Engineer: The target is a bacterial Immunity 53 family protein, possibly one domain of it, and the binder is a nanobody.

Target sequence: MDALEWLQQWYLSQCDGDWEHDSGITIDTLDNPGWRMEINLWGTTFSDLTLERITVERTDDNWYHAWIENNKFELACGPLNLTEGIEVFKKLTER

Starting nanobody: QVQLVESGGGLVQAGGSLRLSCAASGSSISNDLMGWYRQAPGKQRELVATISSSGSTNYADSVKGRFTISRDNAKNTVYLQMNSLKPEDTAVYYCRHWKLSGKSFNAYWGQGTQVTVSS

What is the site like?

Analyst: It spans strands and adjoining loops, mixing charged target residues such as D31, E52, R53 and E57 with the rings of W63 and H65. The nanobody meets it mainly through CDR3. Numbering is sequential along each chain, rather than by an antibody scheme. All structures and outcomes here are computed, not measured.

Engineer: Each variant is compared with the parent, the best design so far. What does T57R in CDR2 do?

Analyst: Predicted binding is essentially unchanged, so the parent stays. T57 only grazes the target's E52, and arginine finds no lasting partner despite that nearby negative charge.

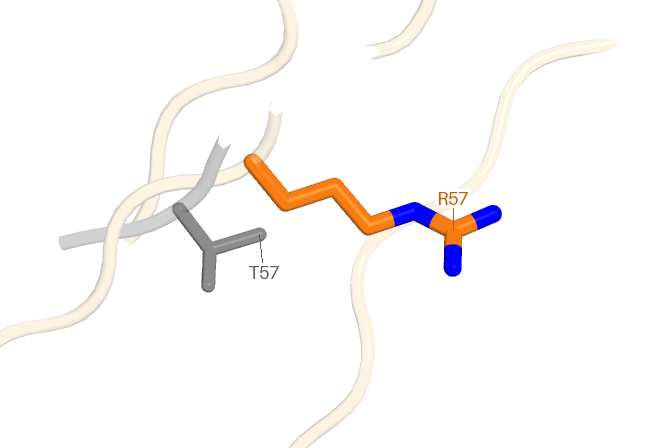
T57R, with no target residue near enough to draw; close-ups show old side chains in gray, new ones in orange and target residues in blue. Here and below, any dashes link polar atoms that lie close in one sampled model; a bond that most other predictions lack is treated as absent in the text.

Engineer: And N58S+S104R, in CDR2 and CDR3?

Analyst: It is predicted to boost binding and becomes the parent. S58 adds a hydrogen bond to the target's E52. Where S104 merely brushed the target, arginine hydrogen-bonds to the D31 backbone and rests against N32. Either substitution could be responsible.

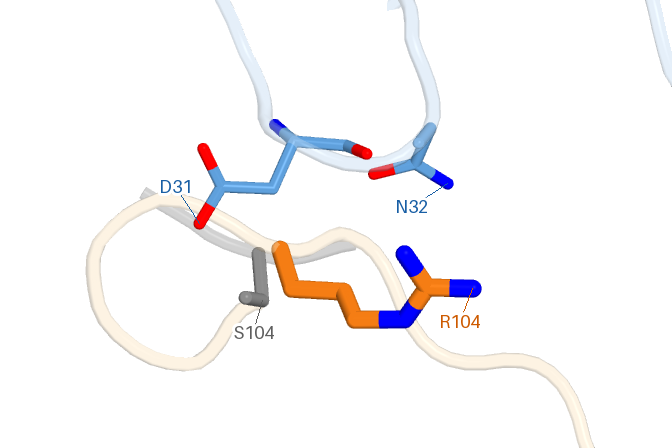
S104R beside target D31 and N32.

Engineer: What about S58W+L100M+R104S?

Analyst: It holds level in silico and is not kept. The hydrogen bonds to target E52 and D31 go, while M100 in CDR3 touches target L30 as well as R36. Extra packing may offset the polar losses.

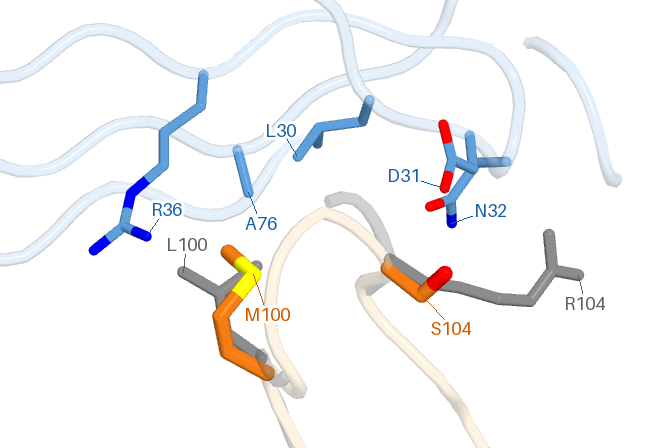
L100M and R104S with target L30, D31, N32 and R36.

Engineer: How does L100T+K103R+R104D, all in CDR3, fare?

Analyst: It underperforms badly in silico, with no reliable bound arrangement. Threonine offers the target's R36 less surface than leucine, and aspartate brings negative charge near target D31. Both are plausible causes, but neither is isolated.

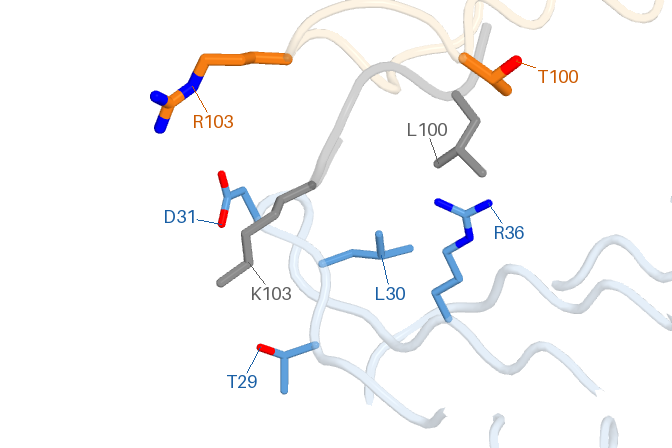
K103R and L100T laid onto the parent's pose, near target T29, L30, D31 and R36.

Engineer: What happens with F105V in CDR3?

Analyst: It is expected to enhance affinity and is carried forward. Valine keeps the backbone hydrogen bond to target N32 and the contact with W63, but gives up H65 and A76. The binder's W98 trades target T55 and E57 for W67 and A76, and binder G102 gains a backbone hydrogen bond to R36. The smaller side chain may let the loop settle differently.

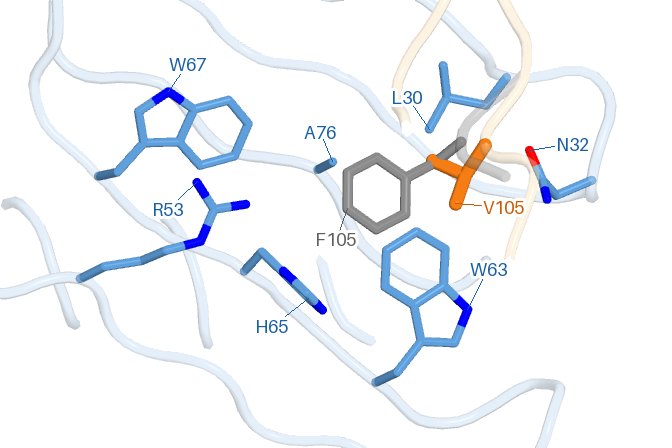
F105V among target N32, W63, H65 and A76.

Engineer: And L100W?

Analyst: This is predicted to diminish binding, so L100 stays. Tryptophan keeps target R36 and swaps W67 for L30 and A76. The binder's W98 returns to its earlier contacts and G102 loses its hydrogen bond, suggesting that the large ring undoes the arrangement V105 allowed.

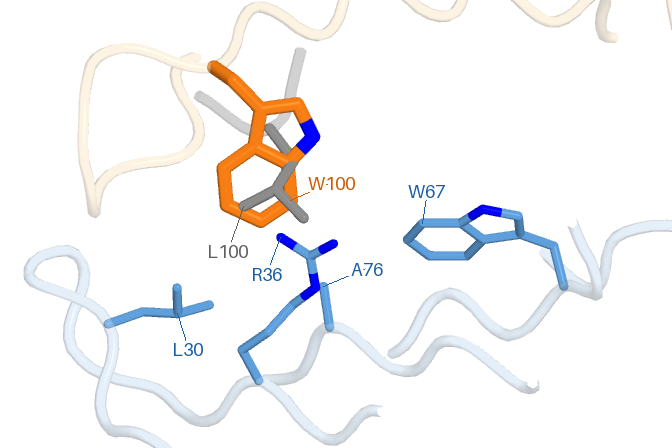
L100W with target L30, R36, W67 and A76.

Engineer: What of L33A+S58N, in CDR1 and CDR2?

Analyst: The pair underperforms in silico and is dropped. Alanine still touches the target's R53, but asparagine loses serine's hydrogen bond to E52, and binder W98 loses its bond to H65. The substitutions' separate costs are unknown.

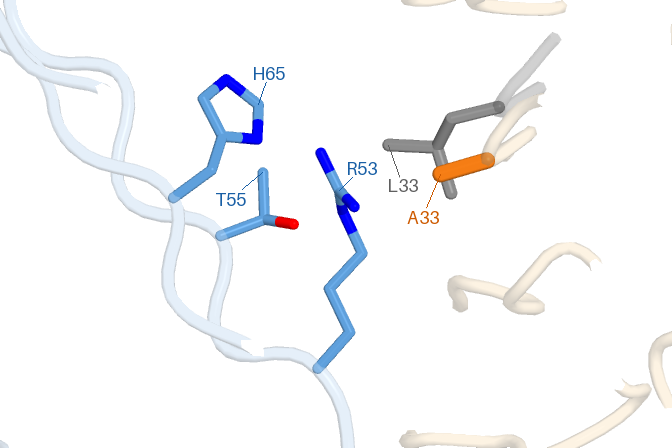
L33A near target R53, T55 and H65.

Engineer: How about S58K+K103F+R104N?

Analyst: It is expected to reduce affinity sharply, and no dependable complex emerges. It removes both positive charges beside the target's D31 and replaces the serine bonded to E52. Weaker attraction to that acidic loop is one possible explanation.

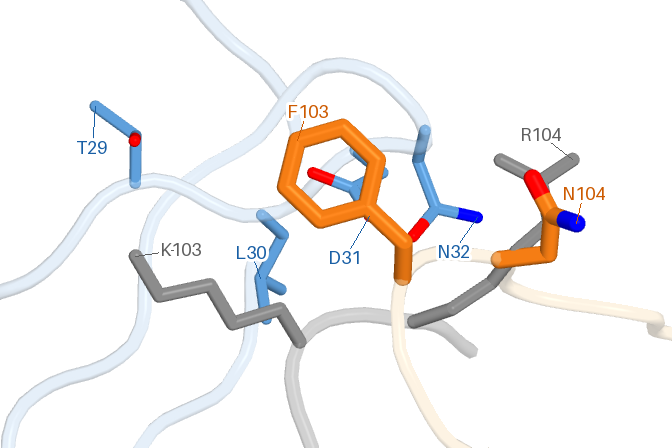
K103F and R104N laid onto the parent's pose, by target T29, L30, D31 and N32.

Engineer: What does L100Y+G102Y do in CDR3?

Analyst: It is predicted to diminish binding and is set aside. Y100 hydrogen-bonds to target R53 and H65, and Y102 to D28. However, glycine's backbone bond to R36 disappears, and binder W98 loses its H65 bond and its packing against W67 and A76. The new bonds apparently fail to repay that disruption.

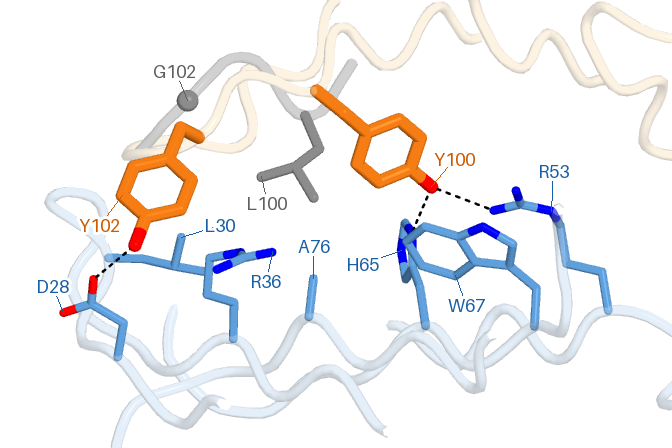
L100Y and G102Y with target D28, R36, R53, H65 and W67.

Engineer: And S58Q+L100V+R104S?

Analyst: This variant underperforms severely in silico, leaving its placement uncertain. R104S was tolerated alongside W58 and M100 in an earlier parent, so it may matter that the shorter valine has less reach toward target R36 and W67.

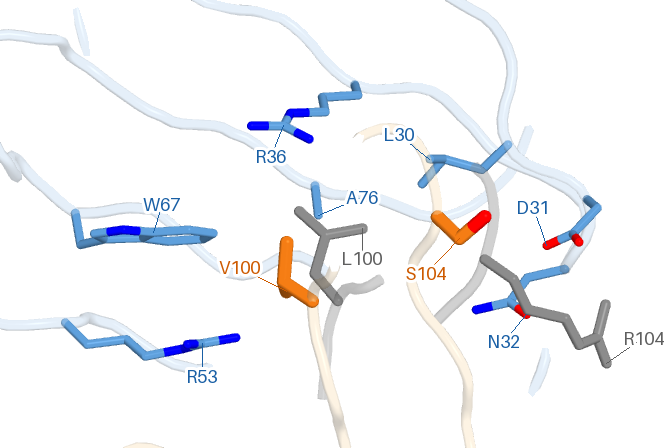
L100V and R104S near target D31, N32, R36 and W67.

Engineer: What comes of S58H+R96Y+W98Y?

Analyst: A large reduction in affinity is expected, with no trustworthy binding geometry. In the parent's CDR3, R96 forms a salt bridge with target E57, and W98 lies against H65, W67 and A76. Tyrosine supplies neither arginine's charge nor tryptophan's broad ring, though S58H could also contribute.

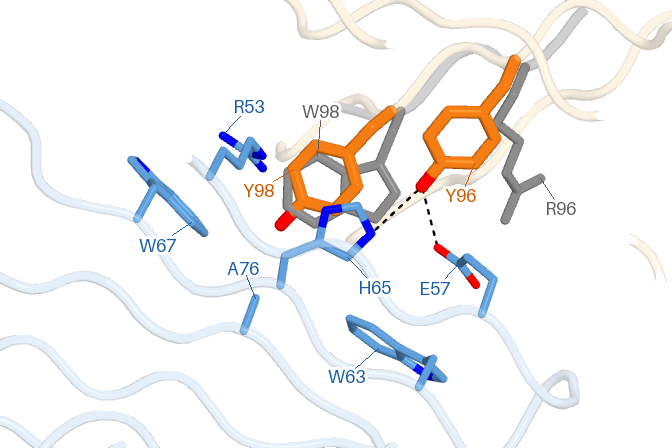
R96Y and W98Y with target E57, H65, W67 and A76.

Engineer: How does K103R+V105L compare?

Analyst: It is predicted to diminish binding greatly and is not adopted. Yet R103 adds hydrogen bonds to target T29 and a salt bridge to D31, and L105 reaches H65. Binder W98 leaves W67 and A76, and G102 loses its bond to R36, but these contacts hardly explain so large a drop.

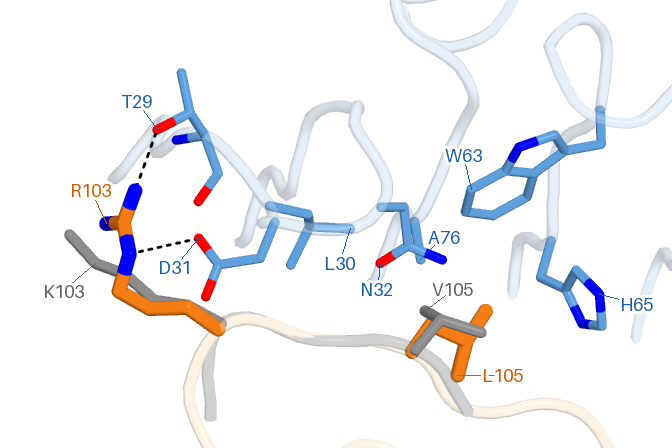
K103R and V105L with target T29, D31, N32, W63 and H65.

Engineer: What about L33M+T57K?

Analyst: It underperforms by a wide margin in silico, so the parent stands. Methionine touches target R53 as leucine did, and lysine, like threonine, only skims E52. Binder S58 loses its E52 hydrogen bond while K103 gains a salt bridge to target D28. The size of the loss remains unexplained.

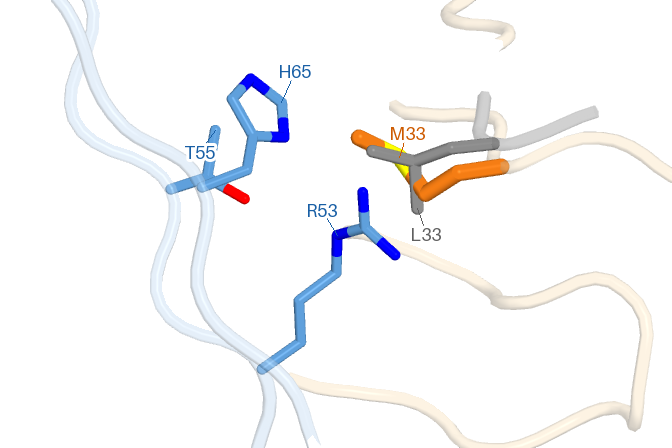
L33M near target R53, T55 and H65.

Engineer: And L100W+K103R+V105F?

Analyst: This is predicted to boost binding substantially and becomes the parent. W100 covers target L30, R36 and A76, R103 adds a hydrogen bond to the T29 backbone, and F105 spans W63 and H65. Binder W98 moves from W67 and A76 toward T55 and E57, and the bond to target E52 passes from S58 to the Y59 backbone. L100W alone was unfavorable, as was K103R with L105, so the gain seems to depend on the combination.

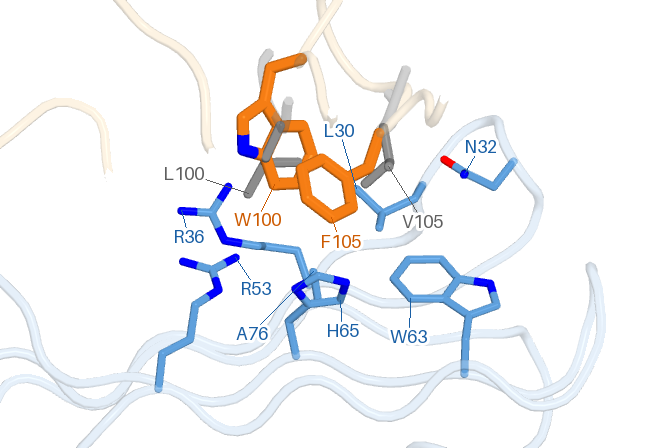
V105F and L100W with target L30, R36, W63, H65 and A76.

Engineer: What does F105N do?

Analyst: Affinity is expected to be greatly reduced, and no convincing pose is found. A small polar amide probably cannot replace a phenyl ring against the target's W63 and H65.

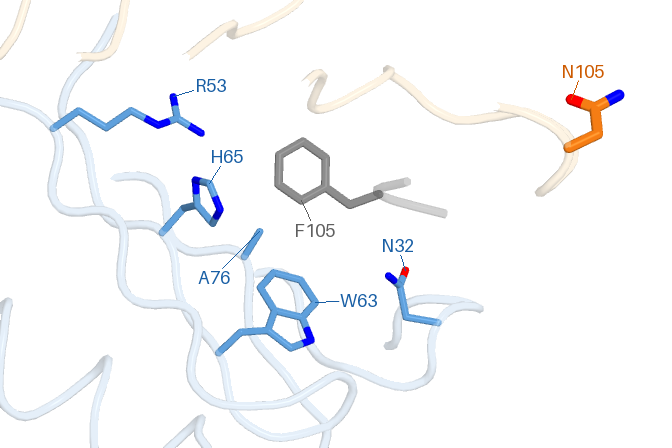
F105N laid onto the parent's pose, by target N32, W63 and H65.

Engineer: And F105Q?

Analyst: It underperforms in silico, though less severely, and F105 stays. Glutamine retains the backbone bond to target N32 but loses the packing against W63 and H65. Binder W98, W100 and R104 also shed contacts, suggesting that hydrophobic packing here steadies the surrounding loop.

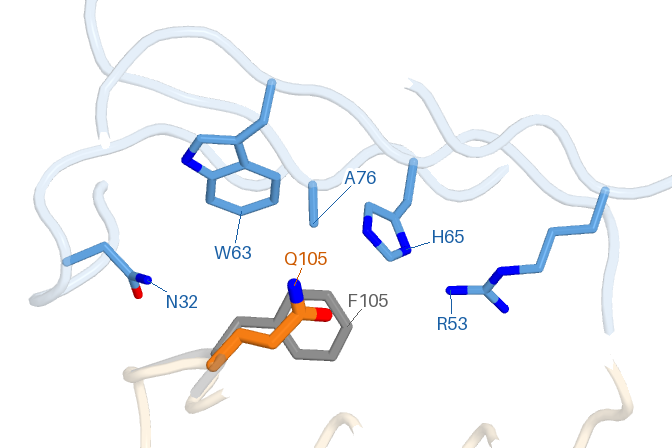
F105Q with target N32, W63 and H65.

Engineer: How does Y59V+R104K, in CDR2 and CDR3, fare?

Analyst: Expected affinity is about the same, so the parent remains. Lysine lies against target D31 and N32 without arginine's hydrogen bonds to their backbone. V59 loses the bond to target E52, but binder S58 regains one. A long, positive side chain may be enough at 104.

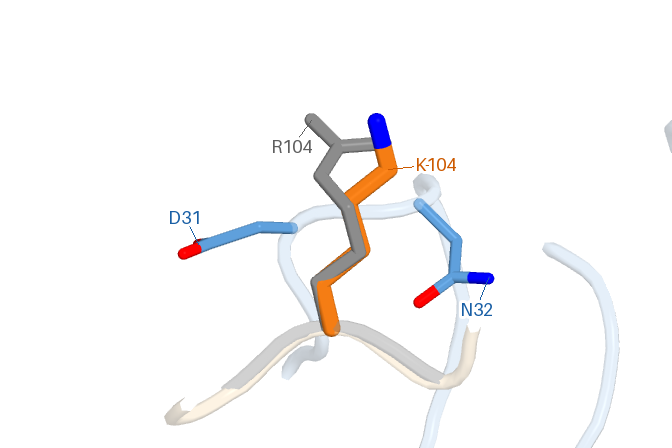
R104K beside target D31 and N32.

Engineer: What about R104V+F105L?

Analyst: It is predicted to diminish binding and is not kept. Valine loses arginine's hydrogen bonds and its contact with target N32, while leucine keeps W63 but misses H65. New polar contacts from binder S58 and R103 apparently do not compensate.

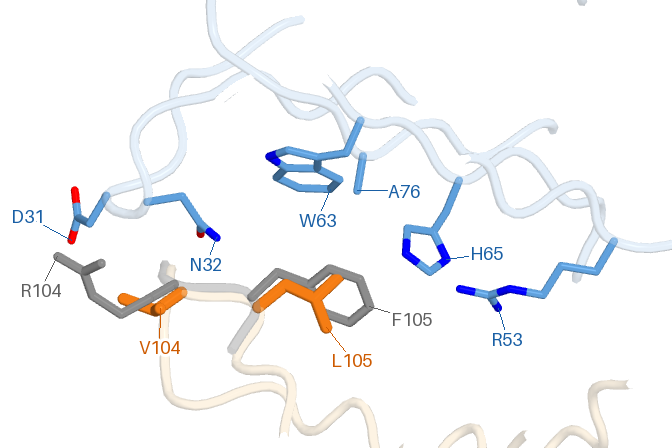
F105L and R104V with target D31, N32, W63 and H65.

Engineer: Which design is best overall?

Analyst: The one carrying N58S+L100W+K103R+S104R, with F105 restored. It far outperforms the start in silico, and its interface is predicted with confidence.

Final sequence: QVQLVESGGGLVQAGGSLRLSCAASGSSISNDLMGWYRQAPGKQRELVATISSSGSTSYADSVKGRFTISRDNAKNTVYLQMNSLKPEDTAVYYCRHWKWSGRRFNAYWGQGTQVTVSS

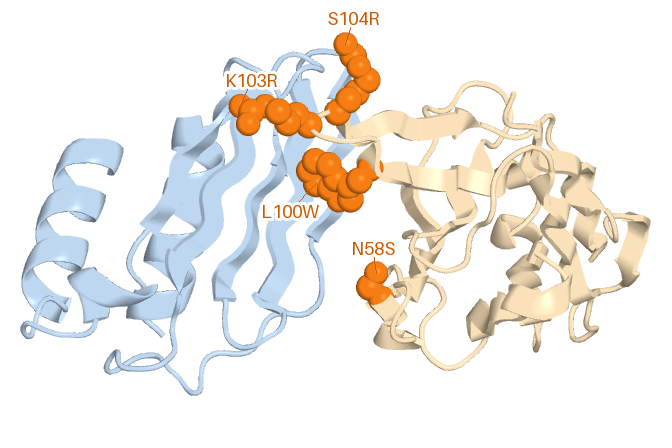
The final complex, with the target pale blue, the binder pale orange and side chains that differ from the start as orange spheres.

Engineer: What does this target want from a binder?

Analyst: The predictions favor a CDR3 that combines aromatic packing with positive charge. Binder W98 lies across target T55, E57 and H65, W100 covers L30, R36 and A76, and F105 meets W63 and H65. Position 105 favors a hydrophobic side chain whose best size depends on its neighbors: valine with L100 and K103, phenylalanine with W100 and R103.

Binder R96 and framework Y37 engage target E57, while R103 and R104 hydrogen-bond to the target backbone from T29 to N32. Lysine also appears acceptable at 104. At the edge, binder L33 rests on target R53, and S58 and Y59 meet E52.

The predictions argue against polar amides at 105 and, less certainly because the substitutions came in groups, against short side chains at 100, negative charge at 104, or replacing R96 and W98. They also favor judging CDR3 substitutions together, since extra contacts at one position can displace those at another.